The target is 4-carboxymuconolactone decarboxylase from Rhodobacterales, or possibly one domain of it, and the binder is a 124-residue nanobody (VHH).

Target sequence: MNSKIKLGMKTRKSVLGKDHLDKVSENITDLDKPFQEFITEYAWGNVWSNPKLSKRERSMLTLVILASQGSYEEFKLHVKACRNTETSPDDMIEAMMHVAIYAGLPKANSAIKLIKEEIKLWN

Starting nanobody: QVQLQESGGGLVQTGGSLRLSCKASGRTFSRLALAWSRQAPGKQREFVASILWDEGRTYYSGSVKGRFTVSRDNAKETVYLQMNDLKPEDSAVYYCAALELLPGSLGGSFKIYWGRGTQVTVSS

Modelled complex:
């Protein structure tokens, strides 16, 4: 296992959590294994592991991109990840203000609804 | 939506060759990882080969490595499976698959689209 994949697995676990990673691992087949390794290496081992931006900053950027694209299932995953990246509910709402201005109020409103639903589940 | 249509199956003698094609539509082709699987009667569907959108990254099952070659032509939105030195145990319905990479799919949740399949029969 190359060093970028090992680093990527560590970072992926720290951001998305063990439970999510376990579900992914349970469902990996020969069909998607090379794809999963590519994601782990390049997205997690390269981009997310680069300390130039904090994990909090990377979470906020990710939320803005996903909300702007209407990718709400992936958006919910990354709202859950915010507990692990020290991205507060206030941070999430401020990021959605950028979505409102640059991608439109309806997308921001939909995204804020999903944030509210997730933070109700927090202790 | 991704729609996949396989072609190029048929009857071939042992030691022969076939080239399967799979046309993909409904998404930007360059964002799809493509794969081939096969299913013989009474058996589970098994992985054959895949090709990522990353140049040069291909993967093969042990049973076909060295005999089969997967390739893609992004301009034609088509993935190919060149099958050489065919054996009776290669007889199966061959399925094309596309794995859609979405923003945020970095969590490892992919949407997988399947074609309807094409029959390959290798006679003795």
């Amino acid at each position: 296992m190359n060093s970028k994949i090992k680093l990527g697995m560590k970072t992926r676990k720290s951001v998305l959590g063990k439970d999510h990673l376990d579900k992914v691992s349970e469902n990996i087949t020969d069909l998607d294994k090379p794809f999963q390794e590519f994601i782990t290496e390049y997205a997690w081992g390269n981009v997310w592991s680069n300390p130039k931006l904090s994990k909090r900053e990377r979470s906020m950027l990710t939320l803005v991109i996903l909300a702007s694209q209407g990718s709400y299932e992936e958006f919910k995953l990354h709202v859950k990840a915010c507990r692990n990246t020290e991205t507060s509910p206030d941070d999430m709402i401020e990021a959605m203000m950028h979505v409102a201005i640059y991608a439109g109020l309806p997308k921001a409103n939909s995204a804020i609804k999903l944030i509210k639903e997730e933070i109700k589940l927090w202790n | 939506q991704v729609q996949l249509q396989e072609s190029g199956g048929g009857l071939v003698q042992t030691g022969g060759s076939l080239r399967l094609s799979c046309k993909a539509s409904g998404r930007t082709f360059s964002r799809l990882a493509l794969a081939w699987s096969r299913q013989a009667p009474g058996k589970q569907r098994e992985f054959v080969a895949s090709i990522l959108w990353d140049e040069g990254r291909t993967y093969y099952s042990g049973s076909v490595k060295g005999r089969f070659t997967v390739s893609r032509d992004n301009a034609k939105e088509t993935v190919y499976l060149q099958m050489n030195d065919l054996k009776p145990e290669d007889s199966a319905v061959y399925y094309c698959a596309a794995l859609e990479l979405l923003p945020g799919s970095l969590g490892g949740s992919f949407k997988i689209y399947w074609g309807r399949g094409t029959q390959v029969t290798v006679s003795s």

The site is mostly helical. It takes in the target's stretch from Asp30 to Trp44, which mixes aromatic, aliphatic and acidic side chains, along with Arg12, Leu16, His20 and Val24 earlier in the chain and Leu66, Gln69, Ser71, Glu74 and Leu77 later on. Residues are numbered sequentially along each chain, without an antibody numbering scheme.

Every structure here is a model, and every verdict on binding is a prediction drawn from the modeled interface, with nothing measured. Each candidate is built on the best design so far, the incumbent, and compared with it. The first incumbent is the starting nanobody, which the modeling cannot place on the target with confidence.

## Candidate 1: Leu99Asn + Leu101Gln

Putting Leu99Asn + Leu101Gln into CDR3 is predicted to weaken binding. Both substitutions trade a hydrophobic side chain for a polar amide, which could remove surface useful for docking. Neither design has a reliable pose, however, so there are no contacts to test that idea against. The starting nanobody stays.

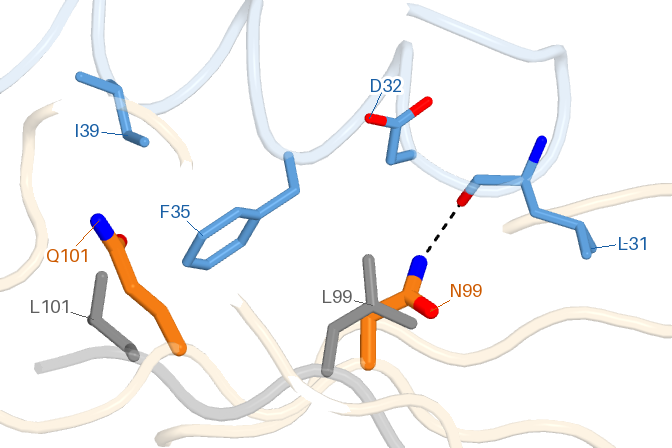
Leu99Asn + Leu101Gln, with old side chains in gray, new ones in orange and the target's Leu31, Asp32, Phe35 and Ile39 in blue. Throughout, dashed lines are the polar contacts of just the one model drawn; the text counts only contacts that most of the models share.

## Candidate 2: Ala33Met

Ala33Met, in CDR1, is predicted to strengthen binding. The complex now has a credible pose, in which the binder's Met33 lies against the target's Phe35. Methionine is long, flexible and nonpolar, so it plausibly reaches an aromatic ring that alanine's methyl group cannot. This becomes the incumbent.

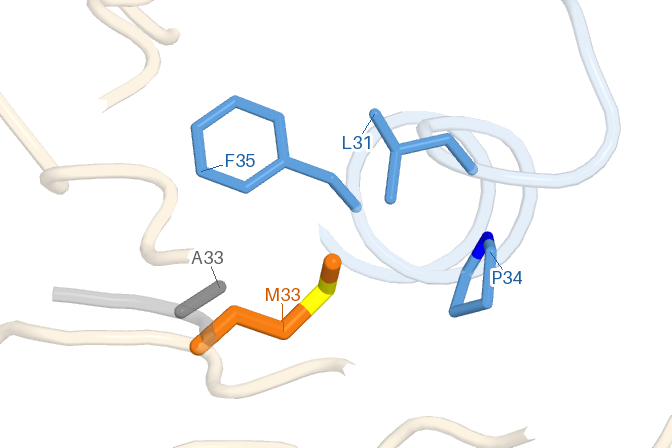
Ala33Met beside the target's Leu31, Pro34 and Phe35.

## Candidate 3: Glu55Gly

With Glu55Gly in CDR2, the nanobody is predicted to bind more weakly. Position 55 makes no consistent contact with the target as either residue. The losses appear in CDR3, where the binder's Leu99 and Ser105 both come away from the target's Phe35. Glycine may loosen CDR2 and shift how the whole nanobody sits, though the contacts don't show how the effect travels. Glu55 is kept.

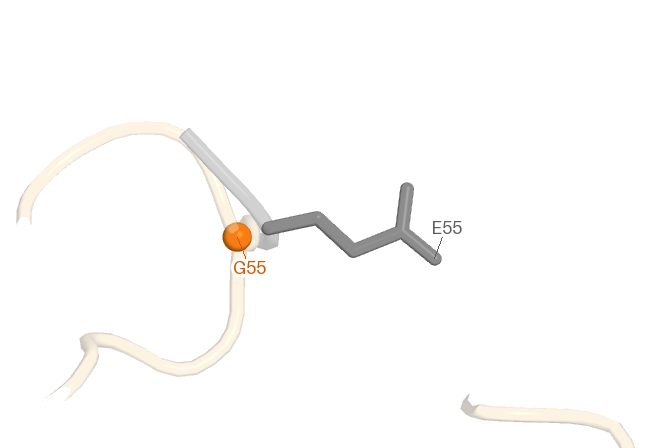
Glu55Gly, with no target residue near enough to be drawn.

## Candidate 4: Leu101Tyr

The CDR3 substitution Leu101Tyr is predicted to weaken binding. Locally it looks like a gain, since leucine only grazes the target's Phe35 while tyrosine presses against both Phe35 and Ile39. But the binder's Leu99 and Ser105 lose their hold on Phe35. The larger ring seems to claim that surface at its neighbors' expense, so a substitution has to be judged across the whole interface. The incumbent stands.

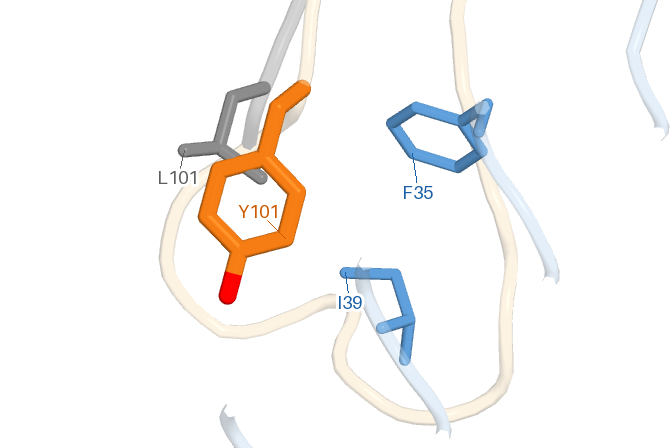
Leu101Tyr with the target's Phe35 and Ile39.

## Candidate 5: Leu52Ile + Ser105Phe

Weaker binding is predicted for Leu52Ile + Ser105Phe. In the incumbent, CDR2's Leu52 rests on the target's Pro34 and Phe38, and CDR3's Ser105 sits against Phe35. With the pair in place, the pose is no longer reliable. Isoleucine branches closer to the backbone than leucine and phenylalanine is far bulkier than serine, so either could spoil a close fit. Neither is carried forward.

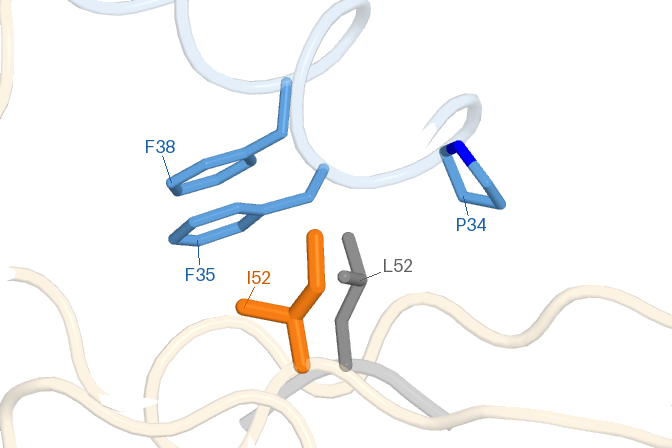
Leu52Ile near the target's Pro34, Phe35 and Phe38.

## Candidate 6: Leu52Val + Ser109Asp

Leu52Val + Ser109Asp is predicted to weaken binding sharply. Again the complex cannot be placed with confidence. Valine may be too short to span the target's Pro34 and Phe38 as Leu52 does, while aspartate brings a charge to a CDR3 position where serine brushes the nonpolar Phe35. Both candidates with a beta-branched residue at 52 lose the pose, but each carries a second substitution, so the blame can't be assigned. The incumbent is unchanged.

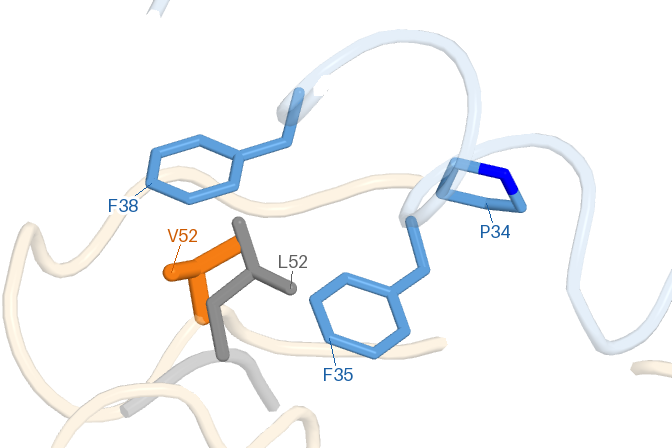
Leu52Val near the target's Pro34, Phe35 and Phe38.

## Candidate 7: Leu106Ala + Phe110Val

Together in CDR3, Leu106Ala + Phe110Val are predicted to strengthen binding greatly. Leu106 lies against the target's Ile39 and Ala43, with a backbone hydrogen bond to Trp44. Ala106 keeps that bond, adds a backbone bond to the target's Arg12 and nestles against Trp44 itself. At 110, valine retains phenylalanine's contact with the target's Phe35 but gives up the one with Asp32. The binder's Ser105 also gains Ile39.

A reasonable reading is that smaller side chains let the loop settle closer, where its backbone can find polar partners. Neither substitution is tested alone, so the credit belongs to the pair, and both enter the new incumbent.

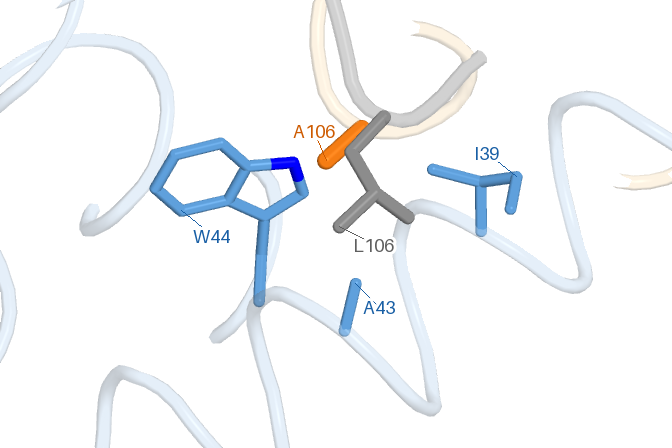
Leu106Ala with the target's Ile39, Ala43 and Trp44.

## Candidate 8: Leu34Met

Leu34Met, in CDR1, leaves predicted binding about the same. Although it is next in sequence to the binder's Met33, position 34 has no lasting contact with the target before or after. Exchanging similar hydrophobic residues away from the interface would be expected to matter little. Leu34 stays.

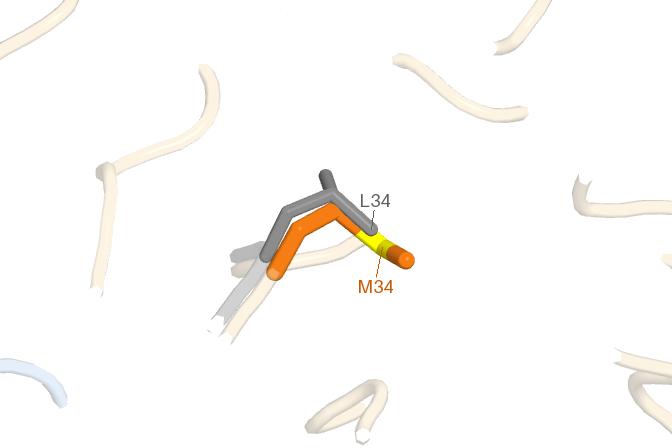
Leu34Met, with no target residue close enough to appear.

## Candidate 9: Tyr59Val

For Tyr59Val in CDR2, the prediction is essentially unchanged binding. Tyrosine and valine both lean on the target's Pro34, which suggests that a modest nonpolar surface is enough here and that the ring and hydroxyl add little. With nothing gained, the incumbent keeps Tyr59.

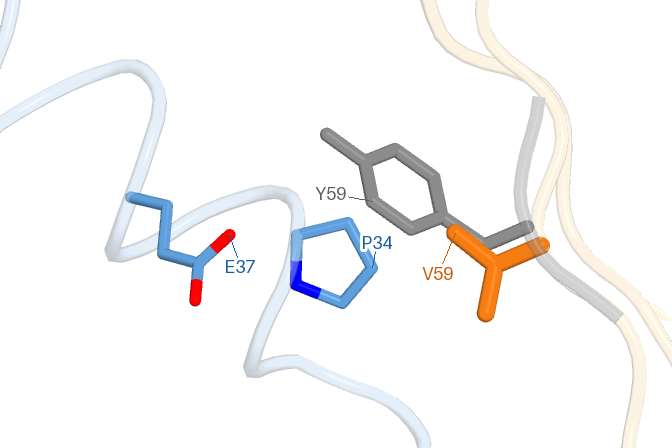
Tyr59Val beside the target's Pro34 and Glu37.

## Candidate 10: Ser50Leu + Leu101Tyr

Ser50Leu + Leu101Tyr is predicted to make binding much weaker. In the incumbent, CDR2's Ser50 just reaches the target's Pro34, and Leu101 skims Phe35 and Ile39. Enlarging both leaves no dependable pose, perhaps because those light contacts have little spare room behind them. Tyr101 was already unfavorable alone in an earlier incumbent, but the share due to Leu50 is unknown. Both are dropped.

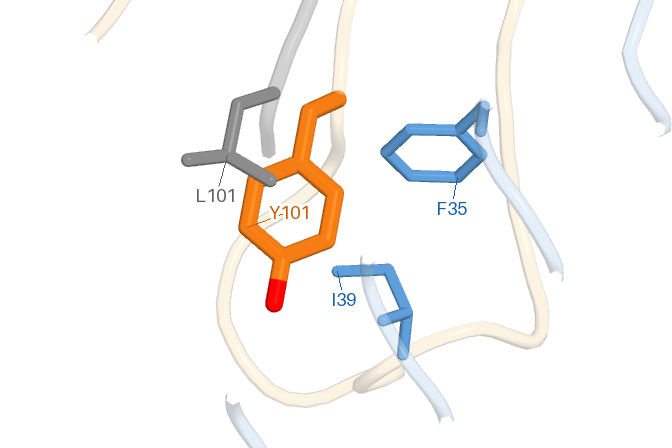
Leu101Tyr with the target's Phe35 and Ile39.

## Candidate 11: Pro103Gly + Gly107Ser

The CDR3 pair Pro103Gly + Gly107Ser is predicted to weaken binding. Pro103 sits against the target's Ser71, whereas glycine makes only a glancing contact with Leu66. Ser107 preserves glycine's backbone hydrogen bonds to the target's His20 and Glu74, and adds a backbone bond to Arg12 and a side-chain bond to Glu74.

The extra bonds do not deliver a net gain. Replacing rigid proline with glycine may make the loop costlier to order, or serine may strain it, and this pair cannot separate the two. The incumbent holds.

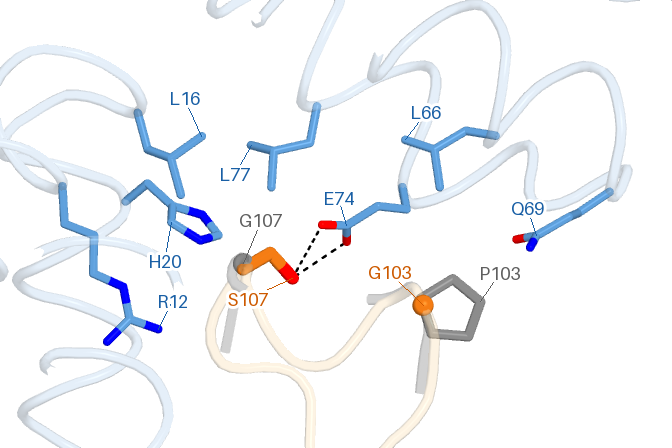
Pro103Gly + Gly107Ser among the target's Arg12, His20, Leu66, Gln69 and Glu74.

## Candidate 12: Leu101His + Gly108His

A large loss of binding is predicted for Leu101His + Gly108His, both in CDR3. His101 presses more firmly on the target's Phe35 and Ile39 than leucine does. His108 meets the target's His20 and Leu77, but glycine's backbone hydrogen bond to Gln36 disappears.

Elsewhere, the binder's Asp54 gains contact with Phe38, while Ser105 leaves Phe35 and Ile39 and Gly107 loses its backbone bond to His20. The loop appears to be displaced, and either new ring could contribute. Neither is kept.

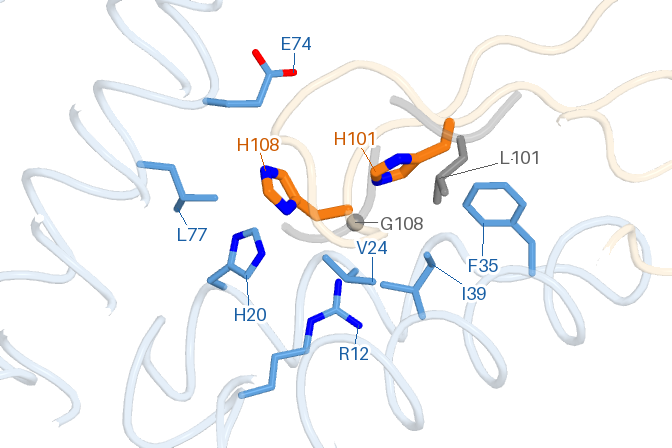
Leu101His + Gly108His with the target's His20, Phe35, Ile39 and Leu77.

## Candidate 13: Leu102Ser

Changing CDR3 by Leu102Ser is predicted to strengthen binding. Neither leucine nor serine stays in contact with the target here, so the contacts don't explain the gain. A small polar residue might suit a position left facing solvent, or favor the loop's bound shape, but that is conjecture. Ser102 joins the incumbent.

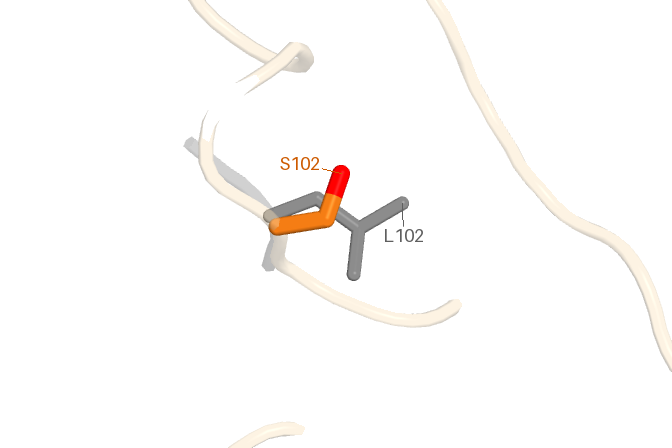
Leu102Ser, with no target residue within drawing range.

## Candidate 14: Pro103Gly + Gly108Phe

Pro103Gly + Gly108Phe is predicted to weaken binding substantially. Proline's contact with the target's Ser71 fades to a light touch on Gln69 and Ser71. Phe108 lands against the target's Trp44, and the backbone bond from position 108 to Gln36 is gone. The binder's Ala106 also loses its backbone bond to Trp44, and Ser105 parts from Phe35 and Ile39. The new aromatic contact apparently comes with a rearranged loop, and the incumbent remains.

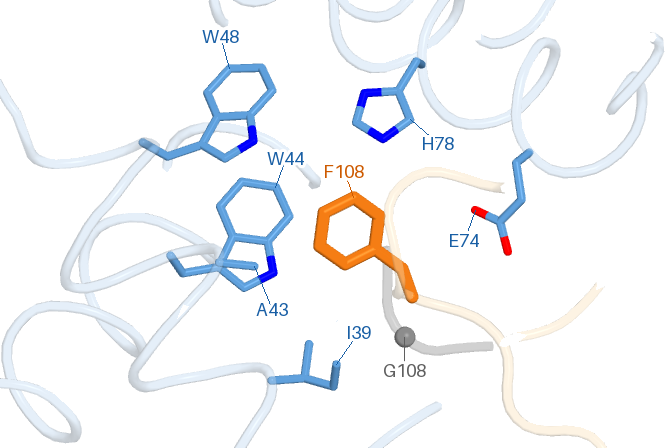
Gly108Phe, with the old binder laid onto the new pose, near the target's Ile39, Ala43, Trp44 and Glu74.

## Candidate 15: Leu52Phe + Leu99Ser

With Leu52Phe + Leu99Ser, predicted binding falls steeply. Phe52 keeps leucine's contacts with the target's Pro34 and Phe38 and adds Phe35. In CDR3, however, Leu99 covers the target's Leu31, Asp32 and Phe35, while serine scarcely reaches Phe35. Losing that broad hydrophobic cover is the more visible explanation, although crowding by Phe52 can't be excluded. Both leucines stay.

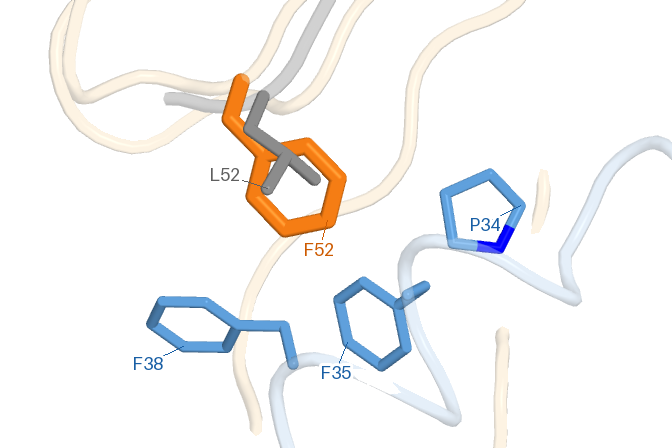
Leu52Phe against the target's Pro34, Phe35 and Phe38.

## Candidate 16: Pro103Ser

On its own, Pro103Ser is predicted neither to strengthen nor to weaken binding appreciably. Proline's packing against the target's Ser71 gives way to a hydrogen bond with the same residue, apparently an even trade. The proline ring therefore seems dispensable, which cautions against blaming lost rigidity alone for the Pro103Gly candidates. The incumbent retains Pro103.

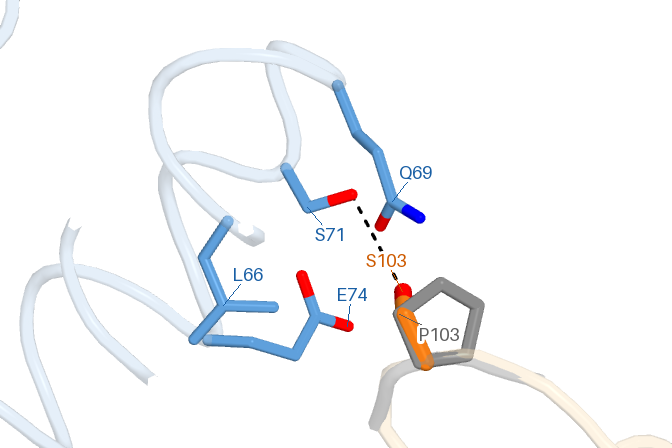
Pro103Ser with the target's Leu66, Gln69, Ser71 and Glu74.

## Candidate 17: Pro103Phe + Gly108Leu

Pro103Phe + Gly108Leu is predicted to weaken binding by a wide margin. Position 103 moves from the target's Ser71 to Phe38, Ile39 and Ala43, and position 108 exchanges its backbone bond to Gln36 for contact with Lys23 and Val24. The binder's Arg57 gains a hydrogen bond to Tyr42, but Ser105 loses Phe35 and Ile39, and Ala106 loses its backbone bond to Trp44. Such different partners suggest that the loop has been pushed out of its seat. The pair is discarded.

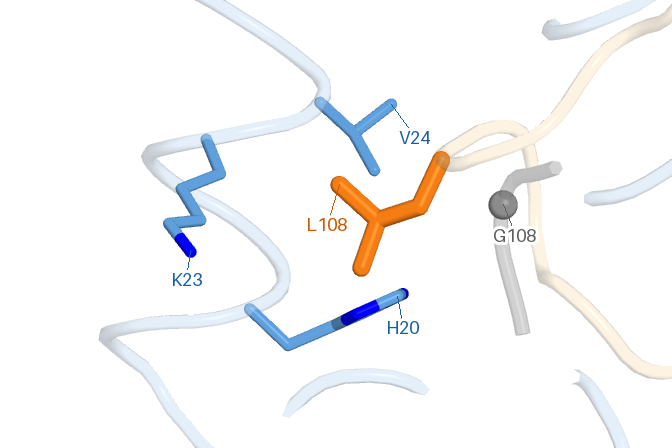
Gly108Leu, with the old binder laid onto the new pose, beside the target's His20, Lys23 and Val24.

## Candidate 18: Gly108Thr

Gly108Thr alone is predicted to weaken binding severely. Threonine touches the target's Leu77, but the backbone bond to Gln36 is lost, as is the salt bridge between the binder's Arg57 and the target's Glu41.

This isolates position 108, where histidine, phenylalanine and leucine also coincide with loss of the Gln36 bond and much weaker predicted binding. Glycine probably permits a close approach or a backbone conformation that these larger residues cannot manage. Gly108 stays.

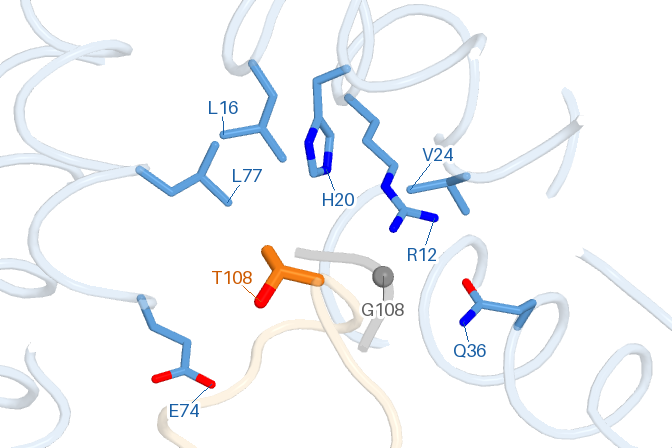
Gly108Thr among the target's Arg12, His20, Gln36, Glu74 and Leu77.

## The final design

The best design overall is candidate 13, which carries Ala33Met + Leu102Ser + Leu106Ala + Phe110Val. It is predicted to bind far more strongly than the start, with moderate confidence in the modeled interface.

Final sequence: QVQLQESGGGLVQTGGSLRLSCKASGRTFSRLMLAWSRQAPGKQREFVASILWDEGRTYYSGSVKGRFTVSRDNAKETVYLQMNDLKPEDSAVYYCAALELSPGSAGGSVKIYWGRGTQVTVSS

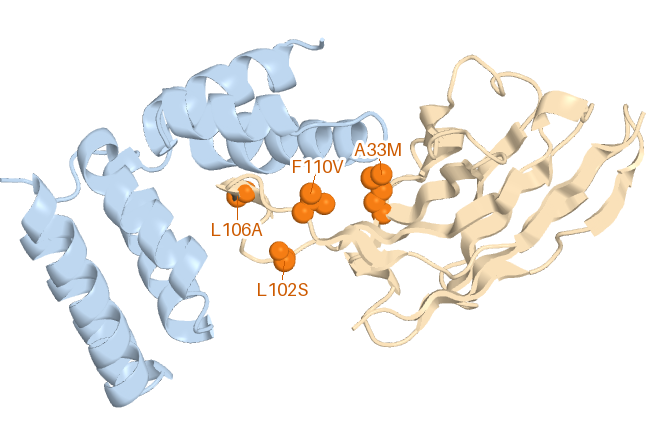
The whole final complex, with the target in pale blue, the binder in pale orange and the side chains that differ from the start as orange spheres.

## What this target wants

The predictions favor a largely nonpolar surface fitted around the target's Phe35, which the binder's Met33, Trp53, Leu99, Leu101, Ser105 and Val110 all touch. Methionine at 33 has direct support, while the case for leucine at 52 and 99 rests on paired substitutions. Leu52, Trp53 and Asp54 cover the target's Phe38, and Leu99, Ile112 and the framework residues Phe47 and Trp114 gather around Leu31. Arg57 supplies the positive charge opposite Glu41. Of these, positions 47, 53, 54, 57, 112 and 114 are never varied, so their roles come from the model's contacts alone.

In CDR3, the predictions favor small residues that leave the backbone free to make hydrogen bonds: Ala106 to the target's Arg12 and Trp44, Gly107 to His20 and Gly108 to Gln36. Alanine at 106 is supported together with valine at 110, and serine is preferred to leucine at 102. There is latitude for methionine at 34, valine at 59 and serine at 103.

The predictions argue against replacing Gly108, putting a ring at 101, introducing glycine at 55 or making position 99 small and polar. Above all, they disfavor added bulk that wins a local contact while pulling the rest of CDR3 away from the target's Phe35, Gln36, Ile39 and Trp44.